# Side-chain changes in a nanobody against an ABM domain protein

A helical glutamate, its charged tip within reach of the binder's hydroxyl groups, stood out at this site on an ABM domain-containing protein from the Parcubacteria group. The binder was a nanobody of 120 residues. All structures and binding outcomes described here were computed, and none was measured experimentally.

Target sequence: MIHKLAQFTVREGKLDSAESAIRAFVSAVKASEPDTVIYAAFKKPDGYSFVHIMSFRDEEAERRHRLSEHAKLFTSALYPLCVEPPSFVDLALIGSNTDSIV

Starting nanobody: QVQLVESGGGLVQPGGSLRLSCAASGFTFSDYLMSWVRQAPGEGFEWVSSITKSGLTADGDSAKGRFTTSRDDAKNTLYLQMSNLQPEDTGVYYCATIDDDDDGWYFTSWGQGTQVTVSS

Predicted complex (target, then binder):
Amino acid sequence: MIHKLAQFTVREGKLDSAESAIRAFVSAVKASEPDTVIYAAFKKPDGYSFVHIMSFRDEEAERRHRLSEHAKLFTSALYPLCVEPPSFVDLALIGSNTDSIV
Amino acid sequence: QVQLVESGGGLVQPGGSLRLSCAASGFTFSDYLMSWVRQAPGEGFEWVSSITKSGLTADGDSAKGRFTTSRDDAKNTLYLQMSNLQPEDTGVYYCATIDDDDDGWYFTSWGQGTQVTVSS
Repeated sequence: MIHKLAQFTVREGKLDSAESAIRAFVSAVKASEPDTVIYAAFKKPDGYSFVHIMSFRDEEAERRHRLSEHAKLFTSALYPLCVEPPSFVDLALIGSNTDSIV
Repeated sequence: QVQLVESGGGLVQPGGSLRLSCAASGFTFSDYLMSWVRQAPGEGFEWVSSITKSGLTADGDSAKGRFTTSRDDAKNTLYLQMSNLQPEDTGVYYCATIDDDDDGWYFTSWGQGTQVTVSS
């Protein structure tokens, strides 16, 4: 299982476009990526910073996600709206109250 | 080596139409996602639309219902058909691609742009 965190901040005046792109992308992941066990998109209290938490069944699932056409569409729509490049961090699972990500 | 050359801009009245072209060379055009991006005077860039190598499109809010993005891989050309143009569509229109960079998160190549002016 591969776990990742992505963080980014959207430029002033671009929130509606960013949230629309995020919703469309999450819907595409739900419809097309059965081996992406978790994709959860969150907005921080400041209203324009975002956290995405992801869990992939294996490295091949992560590659299919990253190389998918819907991920490339999302990248092309979102990254022009960000203050600075999104950051990505690999996570190690310590524990979970659900078996789905174990 | 990568070259992107936009054309087809001009002066048009409100409600008018234009077709923009982007001639691409120096890379395998058919393998790349292509995008249209615009910039109004004194403003930041605005994403207009993207098209994947398979022809799947996504449109920004400004483009929905009025603009159509297409590609002709045999001619290495990206197109933007614009209809019902309004003064707020005035700006320089660029074609761009985001592939072939290690980061893969920003546009790595773009053209010099073509001016679109919508004025009565």

Numbering runs sequentially along each chain, without an antibody scheme. In the starting model, the glutamate, Glu69, accepted hydrogen bonds from the binder's Thr52 and Ser54 in CDR2. Further along the target, Ser76 hydrogen-bonded to the binder's Ser50, while Leu73 lay against the binder's Leu33, Thr52, Leu56 and Ala58. Each variant was made from, and compared with, the best design up to that point, termed the parent sequence.

## 1. S50V, T57V and D99Y

These changes made predicted binding much weaker, and the complex could not be modelled reliably. In CDR2, Ser50 had hydrogen-bonded to the target's Ser76 and Thr57 had grazed Leu73, while Asp99 in CDR3 had no consistent partner. Valine lacks a hydroxyl, so the Ser50 bond was a plausible casualty, although the changes were not separated.

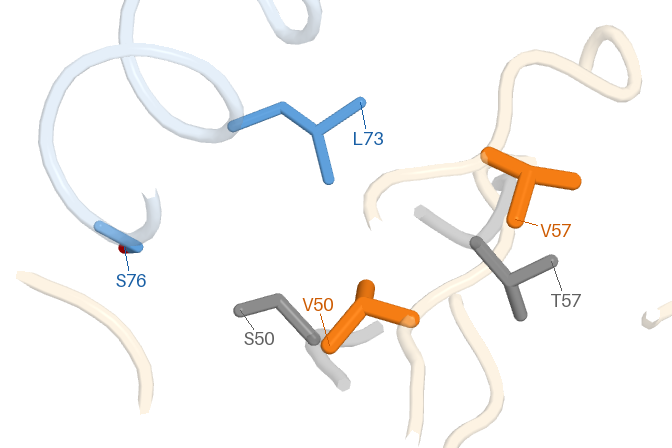
S50V and T57V near the target's Leu73 and Ser76, with old side chains gray, new ones orange and target residues blue. Dashes in these pictures mark polar contacts in a single prediction; the description keeps to bonds found in a majority of the models.

## 2. G104W

Predicted binding was essentially unchanged by G104W. The CDR3 glycine had only brushed the target's Thr75, whereas tryptophan lay against Arg66, Thr75 and Phe88. The added contact brought no evident benefit, and the starting design remained the parent sequence.

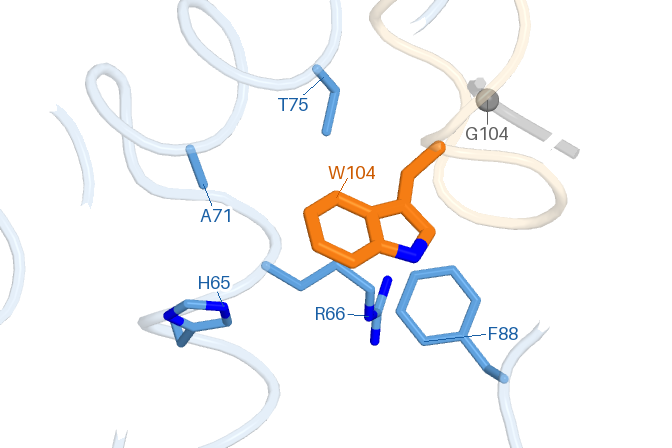
G104W with the target's His65, Arg66, Ala71, Thr75 and Phe88.

## 3. S54G and Y106F

This pair ranked worse and left the binder's placement uncertain. Ser54 had bonded to the target's Glu69 through both backbone and side chain, while Tyr106 in CDR3 had scarcely reached Tyr79. Each change removed a hydroxyl, and glycine may also have loosened CDR2, but either could have been responsible.

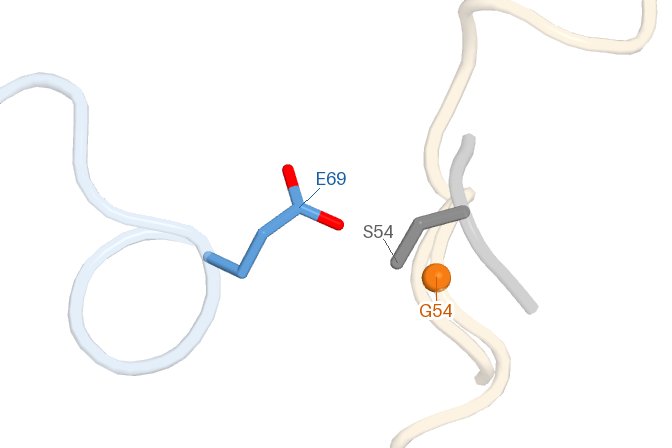
S54G beside the target's Glu69.

## 4. T52I

On its own, T52I was predicted to diminish binding greatly, with no dependable model of the complex. Thr52 had hydrogen-bonded to the target's Glu69 and rested against both it and Leu73. Isoleucine is similarly branched but larger and nonpolar, so it probably deprived the carboxylate of a donor and may have crowded the helix.

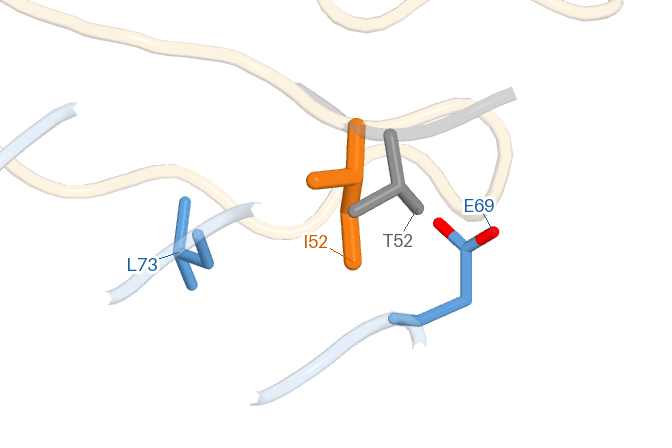
T52I with the target's Glu69 and Leu73.

## 5. T108G

Predicted binding was reduced by T108G, and no clear arrangement emerged. Thr108 in CDR3 had made no lasting contact with the target, so the interface did not explain the result. Greater loop flexibility was one possibility.

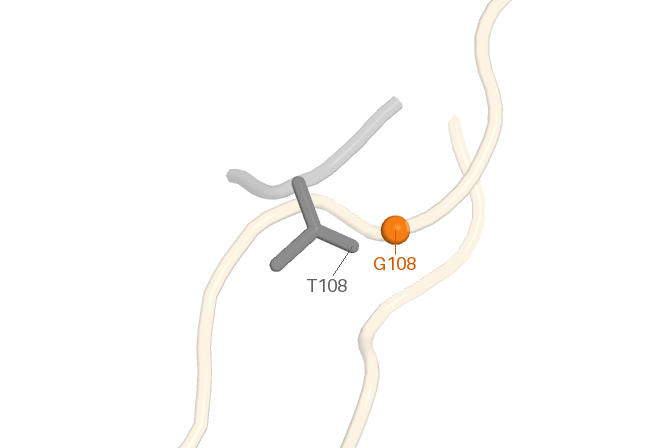
T108G, with no target residue near enough to be drawn.

## 6. L56P and F107L

The variant carrying L56P and F107L ranked far worse and could not be positioned with confidence. Leu56 in CDR2 had covered the target's Leu73, and Phe107 in CDR3 had lain across Ser76 and Pro80. Proline restricts the backbone and leucine lacks a flat aromatic face, so either patch of packing could have suffered.

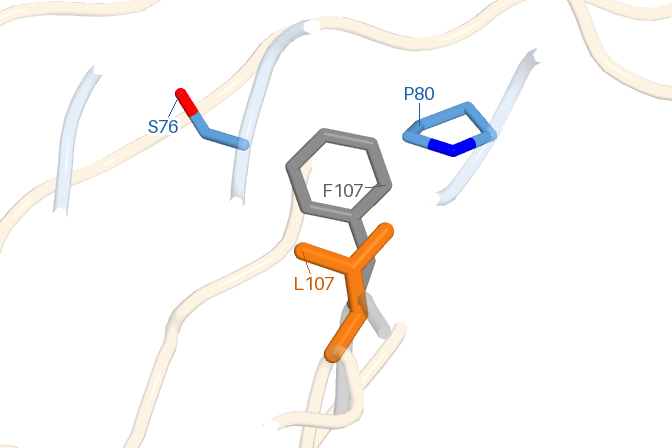
F107L with the target's Ser76 and Pro80.

## 7. D102G, G104W and W105L

Together, these CDR3 changes were predicted to boost binding, and the variant became the parent sequence. Asp102 had lacked a stable partner, but Gly102 formed a backbone hydrogen bond to the target's Arg66. Trp104 reached Lys4 and Phe88 on the target's strands. Where Trp105 had touched Tyr79 and Pro85, Leu105 settled against Arg66, Ala71, Lys72 and Thr75.

Elsewhere, the binder's Asp100 gained a salt bridge to Arg66 and its framework residues Val37 and Phe45 met Pro80, while Leu56 lost its packing with Leu73. Since G104W alone had been neutral, a flexible glycine and a smaller neighbour may have let the loop place that tryptophan more usefully.

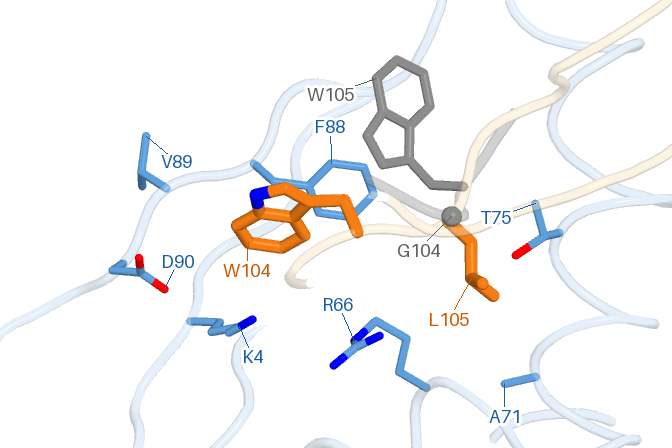
W105L and G104W, with the old binder superimposed on the new pose, near the target's Lys4, Arg66, Ala71, Thr75 and Phe88.

## 8. S54W and W104M

With S54W and W104M, predicted binding was much weaker and the model was unreliable. The first change put a bulky ring in place of the hydroxyl bonded to the target's Glu69. The second replaced the ring lying against Lys4 and Phe88 with a flexible chain. Their separate costs were unknown.

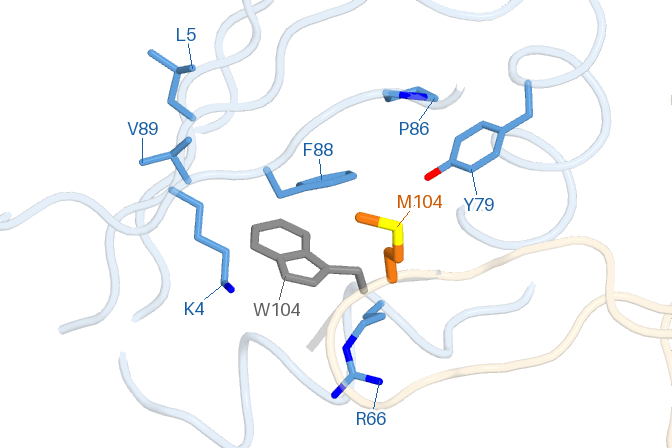
W104M among target residues including Lys4, Arg66, Tyr79 and Phe88.

## 9. S50D, D103E and Y106L

This combination ranked far worse, yielding no trustworthy complex. Ser50 had bonded to the target's Ser76, the backbone of Asp103 to Lys4 and Arg66, and Tyr106 had only skimmed Tyr79. Glutamate could in principle preserve those backbone bonds, so burying a charge at position 50 seemed a likelier cause, though an unproven one.

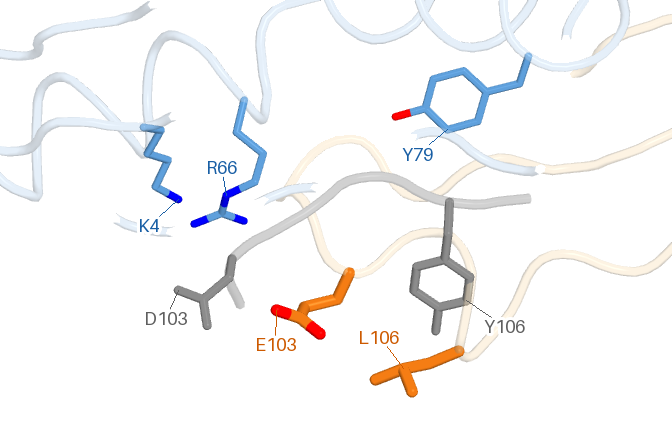
D103E and Y106L, superimposed on the earlier design's pose, with the target's Lys4, Arg66 and Tyr79.

## 10. W104G

Reversion to glycine through W104G reduced predicted binding. Packing with the target's Lys4 and Phe88 disappeared, and the binder's Val37 and Phe45 lost Pro80. Its Asp100 switched salt-bridge partners from Arg66 to Lys72, and its Ala58 met Leu73. Tryptophan therefore mattered in the remodelled loop, perhaps by anchoring it, despite having added nothing in the original one.

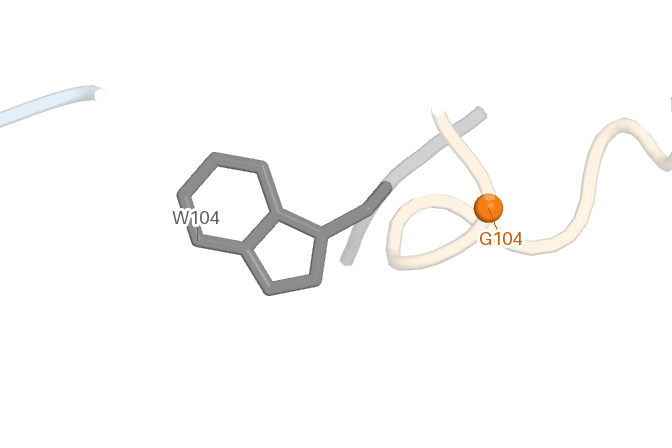
W104G, with the old binder superimposed on the new pose and no target residue near enough to be drawn.

## 11. S50G, L56I and G102L

These changes were predicted to diminish binding sharply, and the binder's position was unresolved. Glycine removed the Ser50 hydroxyl that bonded to the target's Ser76, while leucine may have hindered the backbone geometry through which Gly102 reached Arg66. Leu56 had no persistent contact in this parent sequence. No single cause could be assigned.

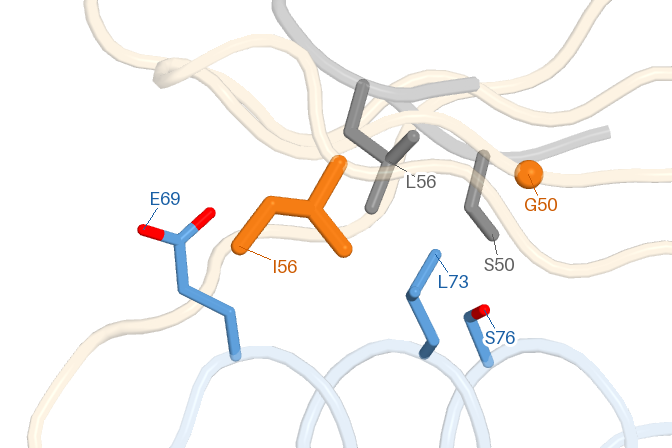
S50G and L56I with the target's Glu69, Leu73 and Ser76.

## 12. S35H, T52I and L56M

Predicted binding was greatly reduced in this variant, which gave no credible arrangement. Ser35 in CDR1 had lain just within reach of the target's Ser76, leaving perhaps little room for histidine, and Leu56 had no regular partner. T52I again removed the hydroxyl serving Glu69 and, given variant 4, may have sufficed to cause the decline.

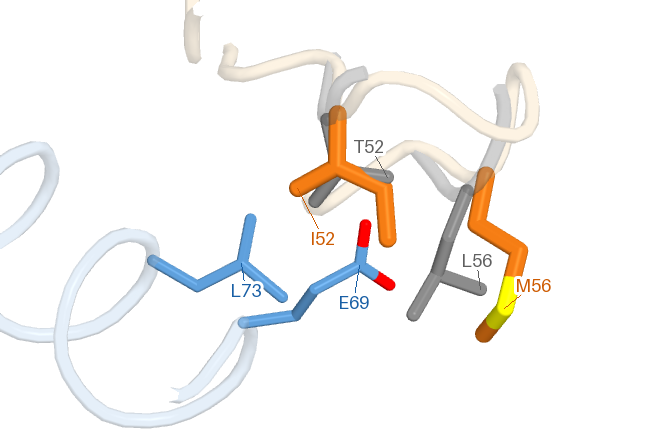
T52I and L56M, superimposed on the earlier design's pose, with the target's Glu69 and Leu73.

## 13. D103K

Predicted binding was stronger with D103K, which was carried forward. Lysine retained the backbone hydrogen bonds that aspartate had made to the target's Lys4 and Arg66, and added a salt bridge to Asp90. The charge reversal probably helped by placing a positive group near that carboxylate, in a loop otherwise rich in aspartate.

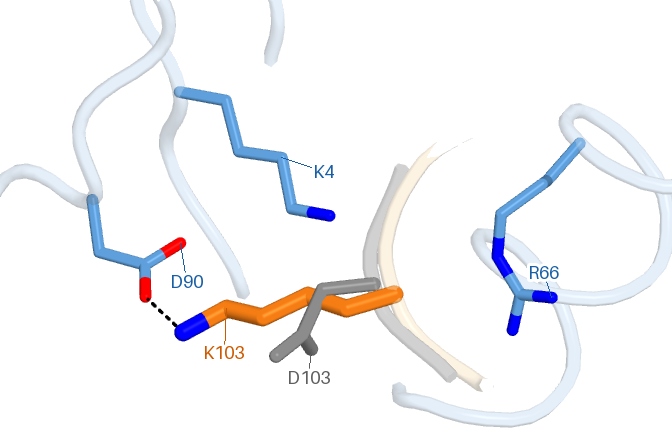
D103K with the target's Lys4, Arg66 and Asp90.

## 14. T108G

In the new parent sequence, T108G left predicted binding about the same and was not retained. Neither residue engaged the target consistently. The binder's Ser35 gained a hydrogen bond to the target's Ser76, while its Ser54 lost its bonds to Glu69. The contrast with variant 5 suggested that tolerance of glycine depended on the rest of CDR3.

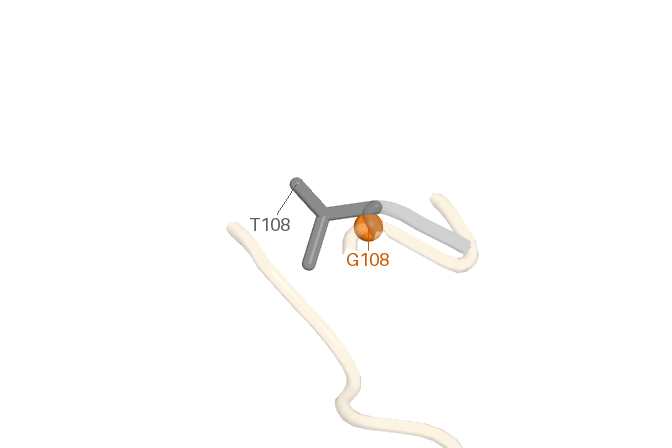
T108G, with no target residue within drawing range.

## 15. S50V and L56W

This variant ranked far worse, and its binding mode was indeterminate. Valine again removed the hydroxyl directed at the target's Ser76, and tryptophan added considerable bulk where Leu56 had lightly touched Glu69. Every variant altering Ser50 had fared badly, although each also carried other changes.

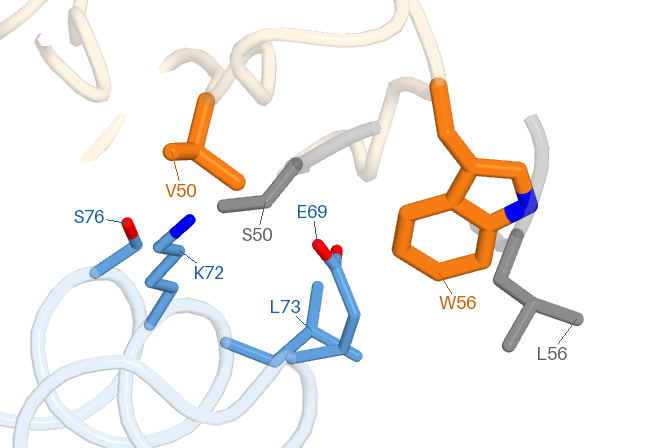
S50V and L56W with the target's Glu69, Lys72, Leu73 and Ser76.

## 16. T57I and D101N

Predicted binding was improved by T57I in CDR2 with D101N in CDR3, and both were kept. Neither position held a consistent contact before or after. The binder's Leu56 regained the target's Leu73, while Lys103 lost its backbone bond to Arg66 and Trp104 its packing with Lys4. These shifts did not clearly explain the gain, which may have reflected loop shape or reduced negative charge.

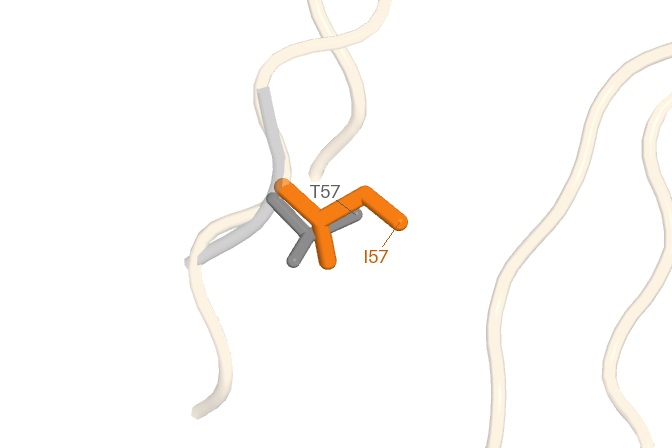
T57I, with no target residue close enough to appear.

## The final design and the preferences of the site

Variant 16 was the best overall and ranked far better than the start, with a confidently modelled interface. It carried T57I, D101N, D102G, D103K, G104W and W105L.

Final nanobody: QVQLVESGGGLVQPGGSLRLSCAASGFTFSDYLMSWVRQAPGEGFEWVSSITKSGLIADGDSAKGRFTTSRDDAKNTLYLQMSNLQPEDTGVYYCATIDDNGKWLYFTSWGQGTQVTVSS

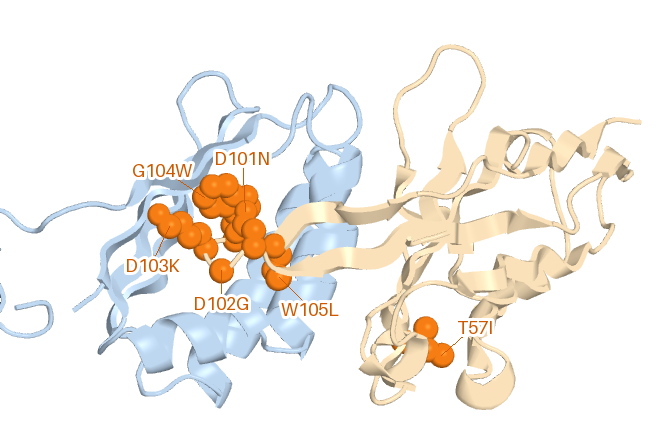
The final complex, with the target pale blue, the binder pale orange and side chains that differ from the start as orange spheres.

Along the target's helical face, the predictions favored small hydroxyl side chains: the binder's Thr52 against Glu69 and, on less direct evidence, Ser50 against Ser76. Ser54 also served Glu69, although its bonds could lapse without a net penalty. Nonpolar packing surrounded these bonds, with the binder's Leu33 and Leu56 on Leu73, Ile98 on Thr75 and Ser76, and Val37, Phe45, Trp47 and Phe107 around Pro80.

In CDR3, the predictions favored a large aromatic residue at 104 against the target's Phe88, in company with glycine at 102 and leucine at 105. Asp100 complemented the target's Arg66, whereas position 103, near Asp90, fared better with lysine than with aspartate. The clearest changes to avoid were isoleucine at 52 and glycine at 104 in the remodelled loop. Replacing Ser50, adding bulk at 54 or 102, and shrinking Phe107 also appeared unfavorable, but were examined only in combinations.